The target was a uridine/cytidine kinase from the Bacteroidota/Chlorobiota group: MKKPFIVGITGGSASGKTLFLDKLLHTFEPGQVCLISQDNYYKARHLQPIDDKGVHNFDTPNSIDFEQYAEDIRKIGNGETVYRQEYTFNNPNKKPKMLEFAPAPVVVVEGIFVLYYPELANLLDLKVFIDAKEYIKLKRRIVRDKVERGYDLDDVLYRYEMHVMPTYEKYIEPFKHDADLIIPNNRNFDRALDVIRTYLRVRTE

The starting design was an 81-residue minibinder: VDIDNPDVIVGGVTMREITQALIAFPVIYRLRRQGASPEEIIRRIGQVYKEELPELRDASDDEAEAVAERVYRRVVRAIDR

The two are predicted to dock like this:
Amino acid sequence: MKKPFIVGITGGSASGKTLFLDKLLHTFEPGQVCLISQDNYYKARHLQPIDDKGVHNFDTPNSIDFEQYAEDIRKIGNGETVYRQEYTFNNPNKKPKMLEFAPAPVVVVEGIFVLYYPELANLLDLKVFIDAKEYIKLKRRIVRDKVERGYDLDDVLYRYEMHVMPTYEKYIEPFKHDADLIIPNNRNFDRALDVIRTYLRVRTE
Amino acid sequence: VDIDNPDVIVGGVTMREITQALIAFPVIYRLRRQGASPEEIIRRIGQVYKEELPELRDASDDEAEAVAERVYRRVVRAIDR
């Protein structure tokens, strides 16, 4: 197998990164693309940082086992298959699966901090930053949190002040200029998606 | 819940009000840390509202700033409590 082409896909929490990734991956056959998501590299809950008010903060780089994430990406890049238990955020209603990350011509590395970690960023052959209007994703978060947790708008705004904006300003936005491509999601990203899809198809040949 | 319907009510507030607050928040957060006056912040929010909100696209600056001032006071009260 030729050396894999490794694509990093990042953006802020409201960027539309997940939708972009879903639409991208649907166009490839099984075995052509390996997806390895940051979401499976969260540290255990008891190791997560706690803010000054005793609240666990999953929105910080210290929440992620980036050393293992980078090591697993190196193994896949060297032709090794990696097995990893799915991270379920301690959801008692979900049985964690054993995930298989098999080598493929294209490897997609996805996460909000993938440009922040030098050892991880240096593994990426292409760095894509999805720049989207965050308020759409945050509206969905408020609806979910209100239904599940009883938070009102004022509580969400307080948490945004304490956790979300500091994280974005410190660990995400400064690395936007390190991306090879910045994809705006003002109306949609369909034309940019077509460009990336076409390029990655060449890389799977 | 249809988040694209501005009249939907979630937790006692409309989606319109939620959207207005979420658009205003980064402007308030960033400009307060830079030492901008409330008046400068409200003016900037009004400009962003005319750019982002269909219902205010054709509004005068005064109309957009009136909405922005109401939202500014709500957001500041929430984060300063």

The site was a mostly helical surface of the target, running from Lys133 to Glu173. Nonpolar and aromatic residues such as Tyr135, Leu138, Ile142 and Leu157 lay among lysines and acidic side chains. The binder laid its first helix across this surface, with further contacts from its N-terminal loop, second and third helices and C-terminus. None of the binders was made or assayed, so all structures and binding effects here are computed predictions.

The first design, V75L, was classed as reducing predicted affinity. Val75, in the binder's third helix, had only grazed the target's Leu157. Leucine might have lacked room there, but the new complex could not be modelled with confidence, so the cause remained uncertain. The starting design stayed the running best.

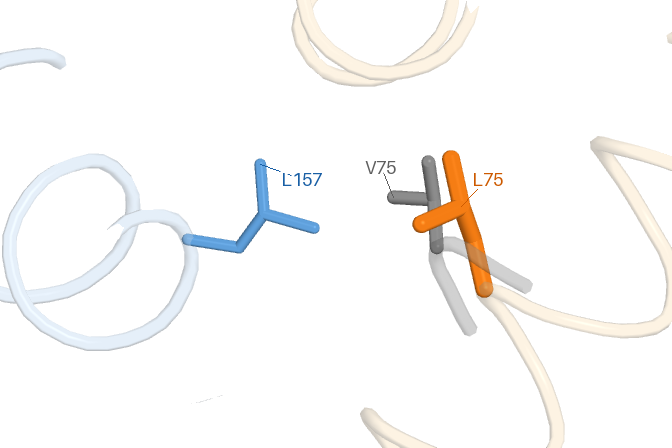
V75L beside the target's Leu157, with the old side chain in gray, the new one in orange and target residues in blue. Only one of the repeated predictions is pictured each time, with dashes for its possible hydrogen bonds; some don't hold up in repeat predictions, and the text doesn't count them.

After R81I, predicted binding to the target was reduced. The binder's C-terminal Arg81 had formed a salt bridge with the target's Asp155, which uncharged isoleucine cannot do. With no reliable pose to inspect, the drop could not be traced to that bridge. Arginine was kept.

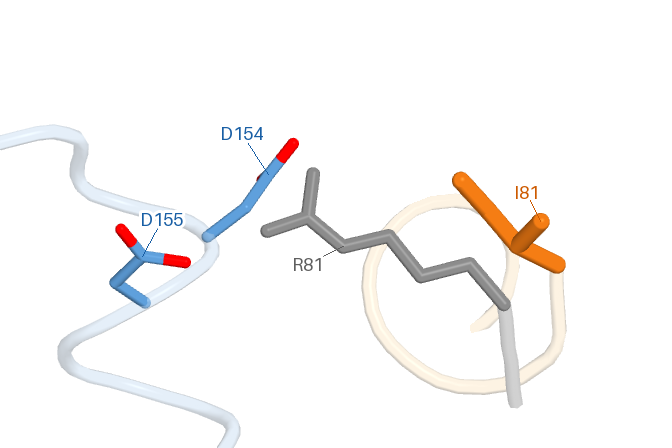
R81I with the target's Asp154 and Asp155.

The design combining G11W, I23Y and F25Y was flagged for a large fall in predicted affinity. In the binder, loop residue Gly11 had brushed the target's Lys146, while first-helix residues Ile23 and Phe25 had lain against Tyr135 and against Leu157, Tyr160, Glu161 and Met165, respectively. All three replacements added bulk, but no dependable pose emerged and none could be singled out. The set was dropped.

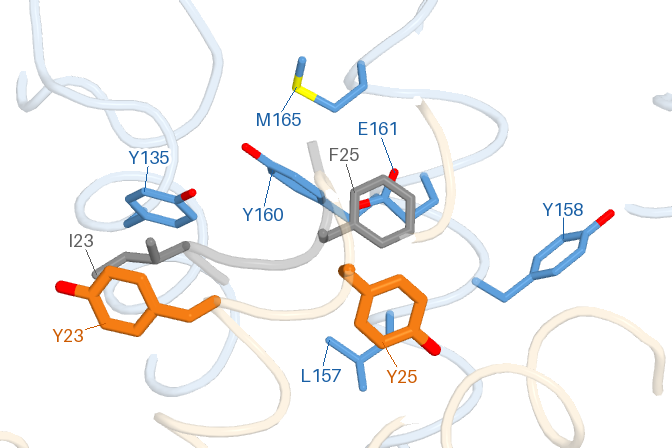
F25Y and I23Y with target residues including Tyr135, Leu157, Tyr160 and Glu161.

For L22T, the model expected binding to rise sharply. Leu22, in the binder's first helix, had pressed against the target's Tyr135, Leu138, Lys139 and Ile142, whereas threonine touched only Leu138 and Lys139. Elsewhere, the binder's Ile3, Met15 and Phe25 gained packing on Lys139, Val143 and Leu138, respectively, although its Arg30 lost a salt bridge to Glu169. The smaller side chain probably let the surrounding helix settle better. This became the running best.

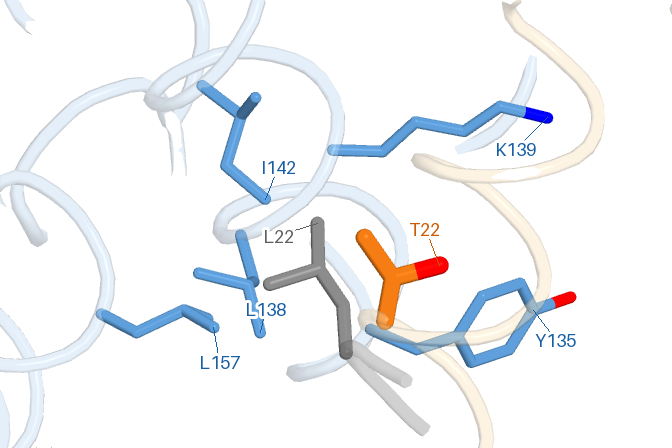
L22T with the target's Tyr135, Leu138, Lys139 and Ile142.

Following R81T, the modelled complex showed impaired binding. In the running best, Arg81 had bridged to the target's Asp155, packed on Tyr158 and made hydrogen bonds involving the backbone with Lys53 and Asp154. Threonine kept only a glancing contact with the target's Lys53, apparently too short to reach along this surface. It was not carried forward.

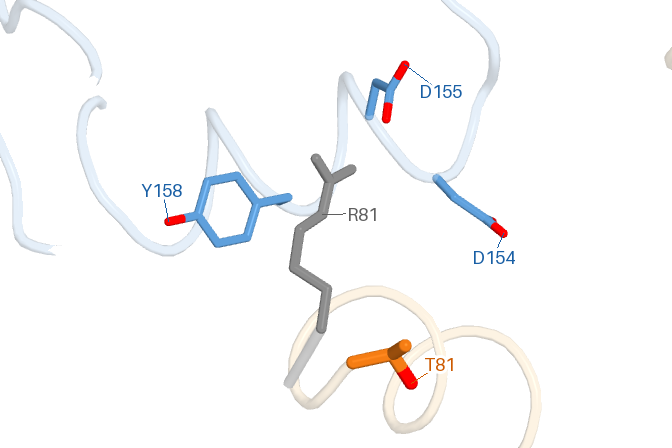
R81T with the target's Asp154, Asp155 and Tyr158.

F25V was classed as neutral for predicted affinity. Valine retained the binder's packing on the target's Leu138 and Glu161 but gave up Leu157 and Tyr160. New contacts may have compensated, including the binder's Ala21 on Leu157, Pro26 on Met165 and a salt bridge from Asp4 to Lys139. The running best kept phenylalanine.

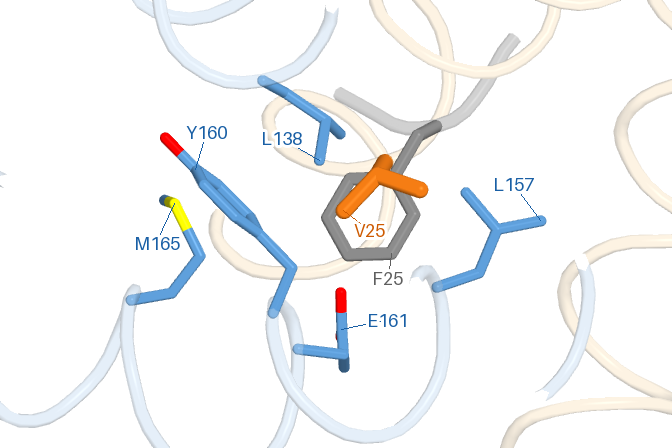
F25V with the target's Leu138, Leu157, Tyr160 and Glu161.

After T22A, predicted binding improved greatly. Alanine held threonine's contacts with the target's Leu138 and Lys139 and added Tyr135. The binder's Ala21 also reached Leu153, and its Asp4 paired with Lys139. A lone methyl group, which also suits a helix better than threonine does, seemed to allow a close approach to the target. The Ala22 design became the running best.

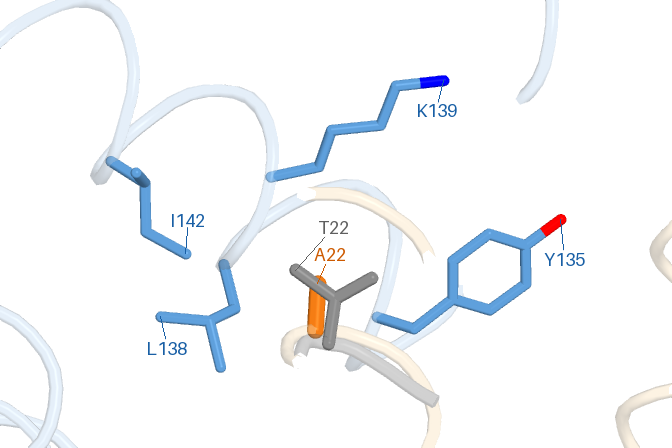
T22A with the target's Tyr135, Leu138, Lys139 and Ile142.

With R81W, predicted affinity stayed about level. Tryptophan gave up arginine's salt bridge to the target's Asp155, but kept the packing on Tyr158 and engaged the target's Lys53 through packing and a backbone hydrogen bond. Its broad ring plausibly made up for the missing charge. Arginine remained in the running best.

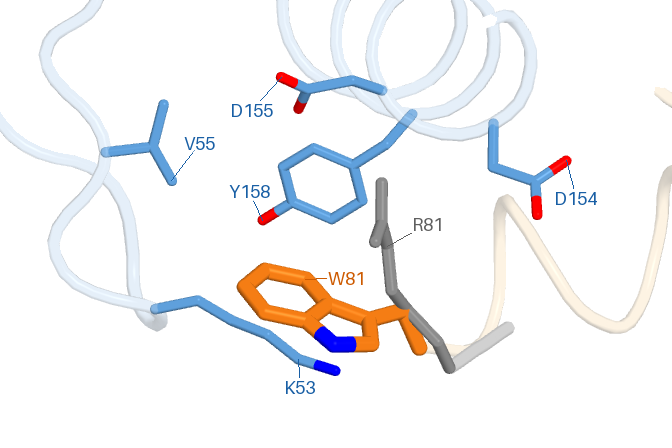
R81W with target residues including Lys53, Asp155 and Tyr158.

For E52K, A78Q and R81G together, the model expected binding to fall steeply. Glu52, in the binder's second helix, had formed a salt bridge with the target's Lys133 and a hydrogen bond with Tyr135; lysine lost both and put like charges close together. In the third helix, Gln78 hydrogen-bonded to Asp154 but lost alanine's packing on Leu157, and Gly81 made no lasting contact. Charge repulsion was a plausible contributor, though not an isolated one. None was kept.

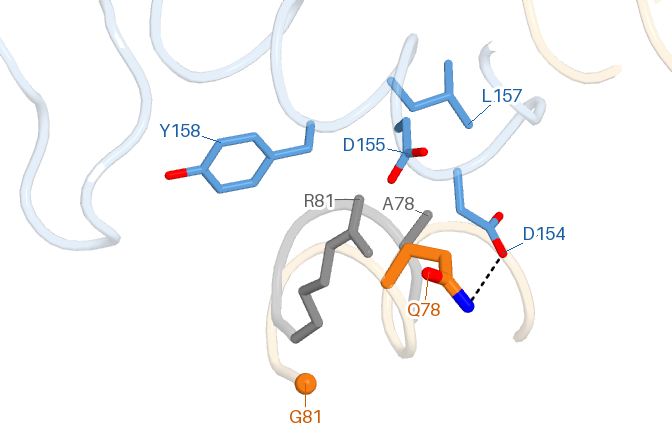
A78Q and R81G with the target's Asp154, Asp155, Leu157 and Tyr158.

Following A22Y, the modelled complex showed severely impaired binding. Tyrosine still touched the target's Lys139, but exchanged Tyr135 and Leu138 for Val143 and Tyr160. The binder's Ile3 and Asp4 both lost their hold on Lys139. The ring was probably too large for the space alanine had occupied, disturbing the N-terminal loop as well. Alanine stayed.

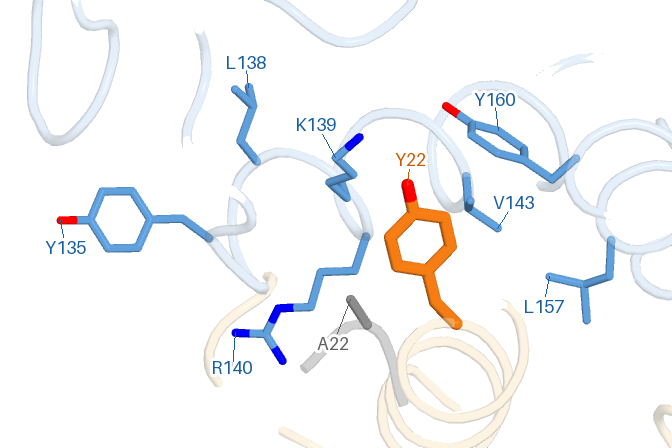
A22Y with target residues including Tyr135, Leu138, Lys139, Val143 and Tyr160.

T19H was classed as leaving predicted affinity about the same. Thr19, in the binder's first helix, had packed on and hydrogen-bonded to the target's Lys139. Histidine lost the bond but kept the packing and added Tyr135, while the binder's Glu52 lost its hydrogen bond to that tyrosine. The exchange appeared roughly even, and threonine was retained.

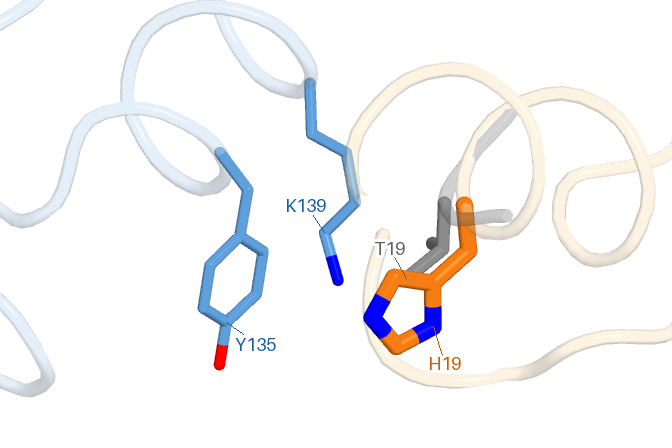
T19H with the target's Tyr135 and Lys139.

After E52H, R74M and R81H, predicted binding was essentially unchanged. Neither histidine kept steady contact with the target, so the salt bridges to Lys133 and Asp155 disappeared. In the binder's third helix, Met74 traded arginine's bridge to Asp154 for packing on Leu153. The contacts did not readily explain why so much could be lost, but these bridges were evidently dispensable in this combination. The running best stood.

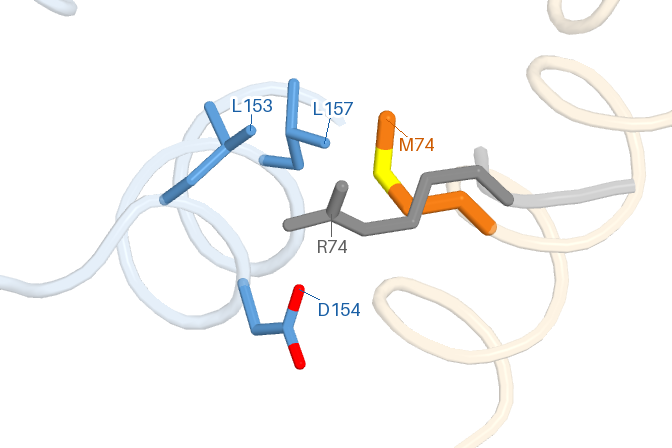
R74M with the target's Leu153, Asp154 and Leu157.

The design with D4Y, A22M and R30K was flagged for a large drop in predicted affinity. The binder's Tyr4 abandoned the salt bridge to the target's Lys139 for contacts with Asn186 and Arg187, while Lys30, like arginine before it, only skimmed Glu169. Met22 added Ile142 and Leu157 to alanine's contacts, yet the binder's Gly11 and Val13 let go of Lys146. Crowding at position 22 would fit the earlier results, although this design could not establish it. All three were discarded.

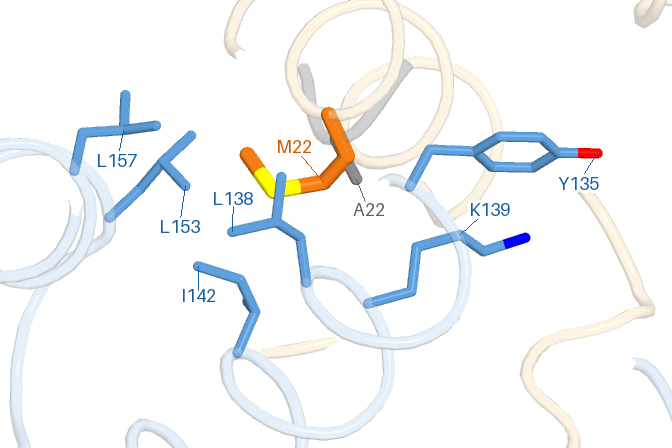
A22M with target residues including Tyr135, Leu138, Lys139, Ile142 and Leu157.

For F25I, the model expected binding to fall. Isoleucine kept the target's Leu138 and Leu157 but lost the ring's contacts with Tyr160, Glu161 and Met165. The binder's Thr19 also lost its hydrogen bond to Lys139, and Arg33 its salt bridge to Glu161. Because valine had been tolerated in an earlier background, losing the ring was not a sufficient explanation. Phenylalanine stayed.

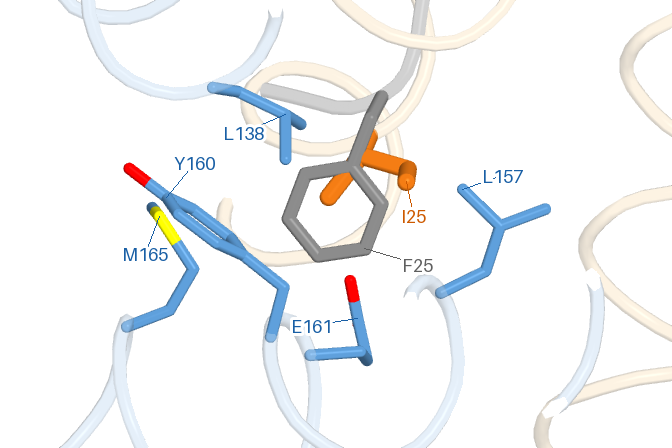
F25I with the target's Leu138, Leu157, Tyr160, Glu161 and Met165.

Following V13A, the modelled complex showed little change in binding. Val13, in the binder's N-terminal loop, had packed on the target's Lys146, which alanine scarcely reached. The binder's Ile18 picked up contact with that lysine, perhaps covering the loss. The replacement was not adopted.

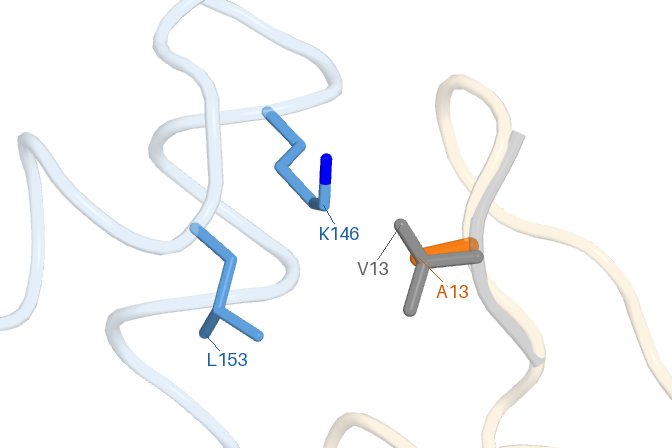
V13A with the target's Lys146 and Leu153.

F25T, Y29T and I79E were together classed as neutral for predicted affinity. The binder's Thr25 kept the target's Leu138, Leu157 and Tyr160 but lost Glu161 and Met165. A turn further along the helix, Thr29 lost tyrosine's packing and hydrogen bond with Glu169. Third-helix Glu79 gave up Leu157 and sat near the like-charged Glu161. A new salt bridge from the binder's Arg33 to Glu169 may have offset some of this. The running best was unchanged.

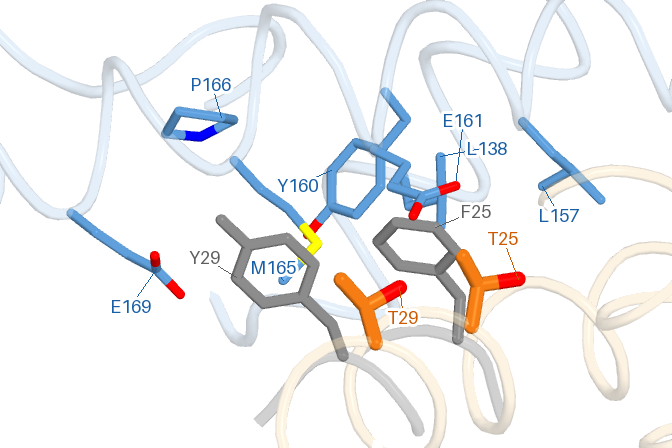
F25T and Y29T with target residues including Leu138, Leu157, Tyr160, Glu161, Met165 and Glu169.

After Y29L, predicted binding was much as before. Leucine preserved the binder's packing on the target's Glu161 and Met165 but lost Glu169, including the hydrogen bond. The binder's Pro26 gained Leu138 and Tyr160, while its loop lost contacts with Lys139 and Lys146. As with threonine, the tyrosine hydroxyl seemed nonessential, though Tyr29 was kept.

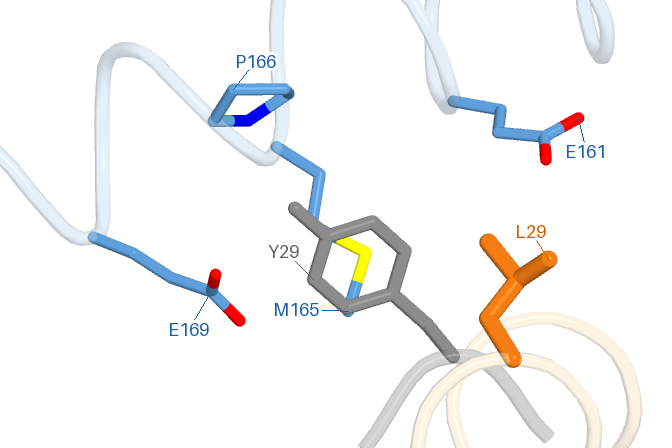
Y29L with the target's Glu161, Met165 and Glu169.

The design combining V13D, F25Y and P26V was flagged for a rise in predicted affinity. The binder's Asp13 added a salt bridge to the target's Lys146 and packing on Leu153. Tyr25 lost Met165 but kept the ring's other contacts and hydrogen-bonded to Glu161. Val26 extended proline's packing on Glu134 to Tyr135 and restored a backbone NH to the helix. Each was chemically sensible, but the credit belonged to the set, and F25Y had also appeared in a design that fared far worse. All three were carried forward.

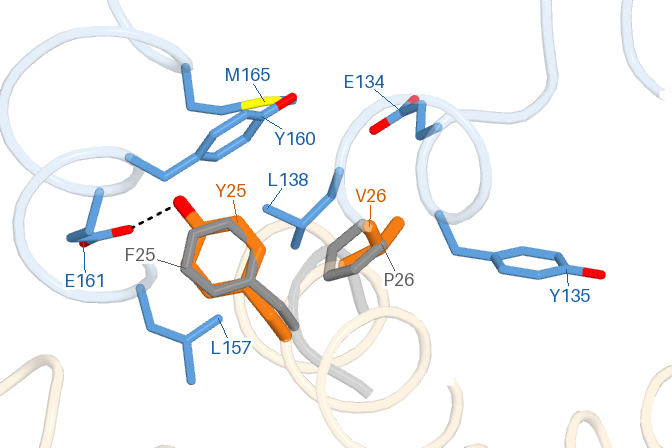
F25Y and P26V with target residues including Glu134, Tyr135, Leu138, Tyr160 and Glu161.

That design was the best overall, with a confidently modelled interface and far better predicted binding than the start. It carried V13D, L22A (by way of threonine), F25Y and P26V: VDIDNPDVIVGGDTMREITQAAIAYVVIYRLRRQGASPEEIIRRIGQVYKEELPELRDASDDEAEAVAERVYRRVVRAIDR

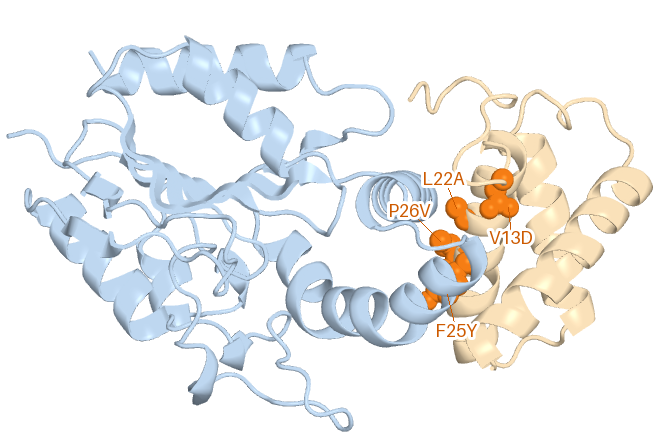
The whole final complex, with the target in pale blue, the binder in pale orange and side chains that differ from the start as orange spheres.

Above all, the predictions favored a small side chain at binder position 22, facing the target's Tyr135, Leu138 and Lys139. Alanine did best, followed by threonine, while tyrosine and the methionine-containing design fared badly. Around it, the binder's Met15, Ile18, Thr19 and Ile23 covered the target's surface from Tyr135 to Lys146. The favored combination added an acid at 13 opposite Lys146, tyrosine at 25 against Leu138, Leu157, Tyr160 and Glu161, and valine at 26 against Glu134 and Tyr135. Position 25 also tolerated valine and, alongside other replacements, threonine, but isoleucine was predicted to weaken binding.

At the edges, the best model paired the binder's Arg30, Arg33, Arg74 and Arg81 with target acids and its Glu52 with Lys133, although several of these bridges could be exchanged without predicted cost. Binder positions 13, 19 and 29 also accepted alternatives. Position 81 held up with arginine, tryptophan or, in combination, histidine. The predictions argued against isoleucine or threonine there, leucine at 75 and, less certainly, a positive charge at 52. The clearest thing to avoid was bulk at 22, where touching more of the target did not mean better predicted binding.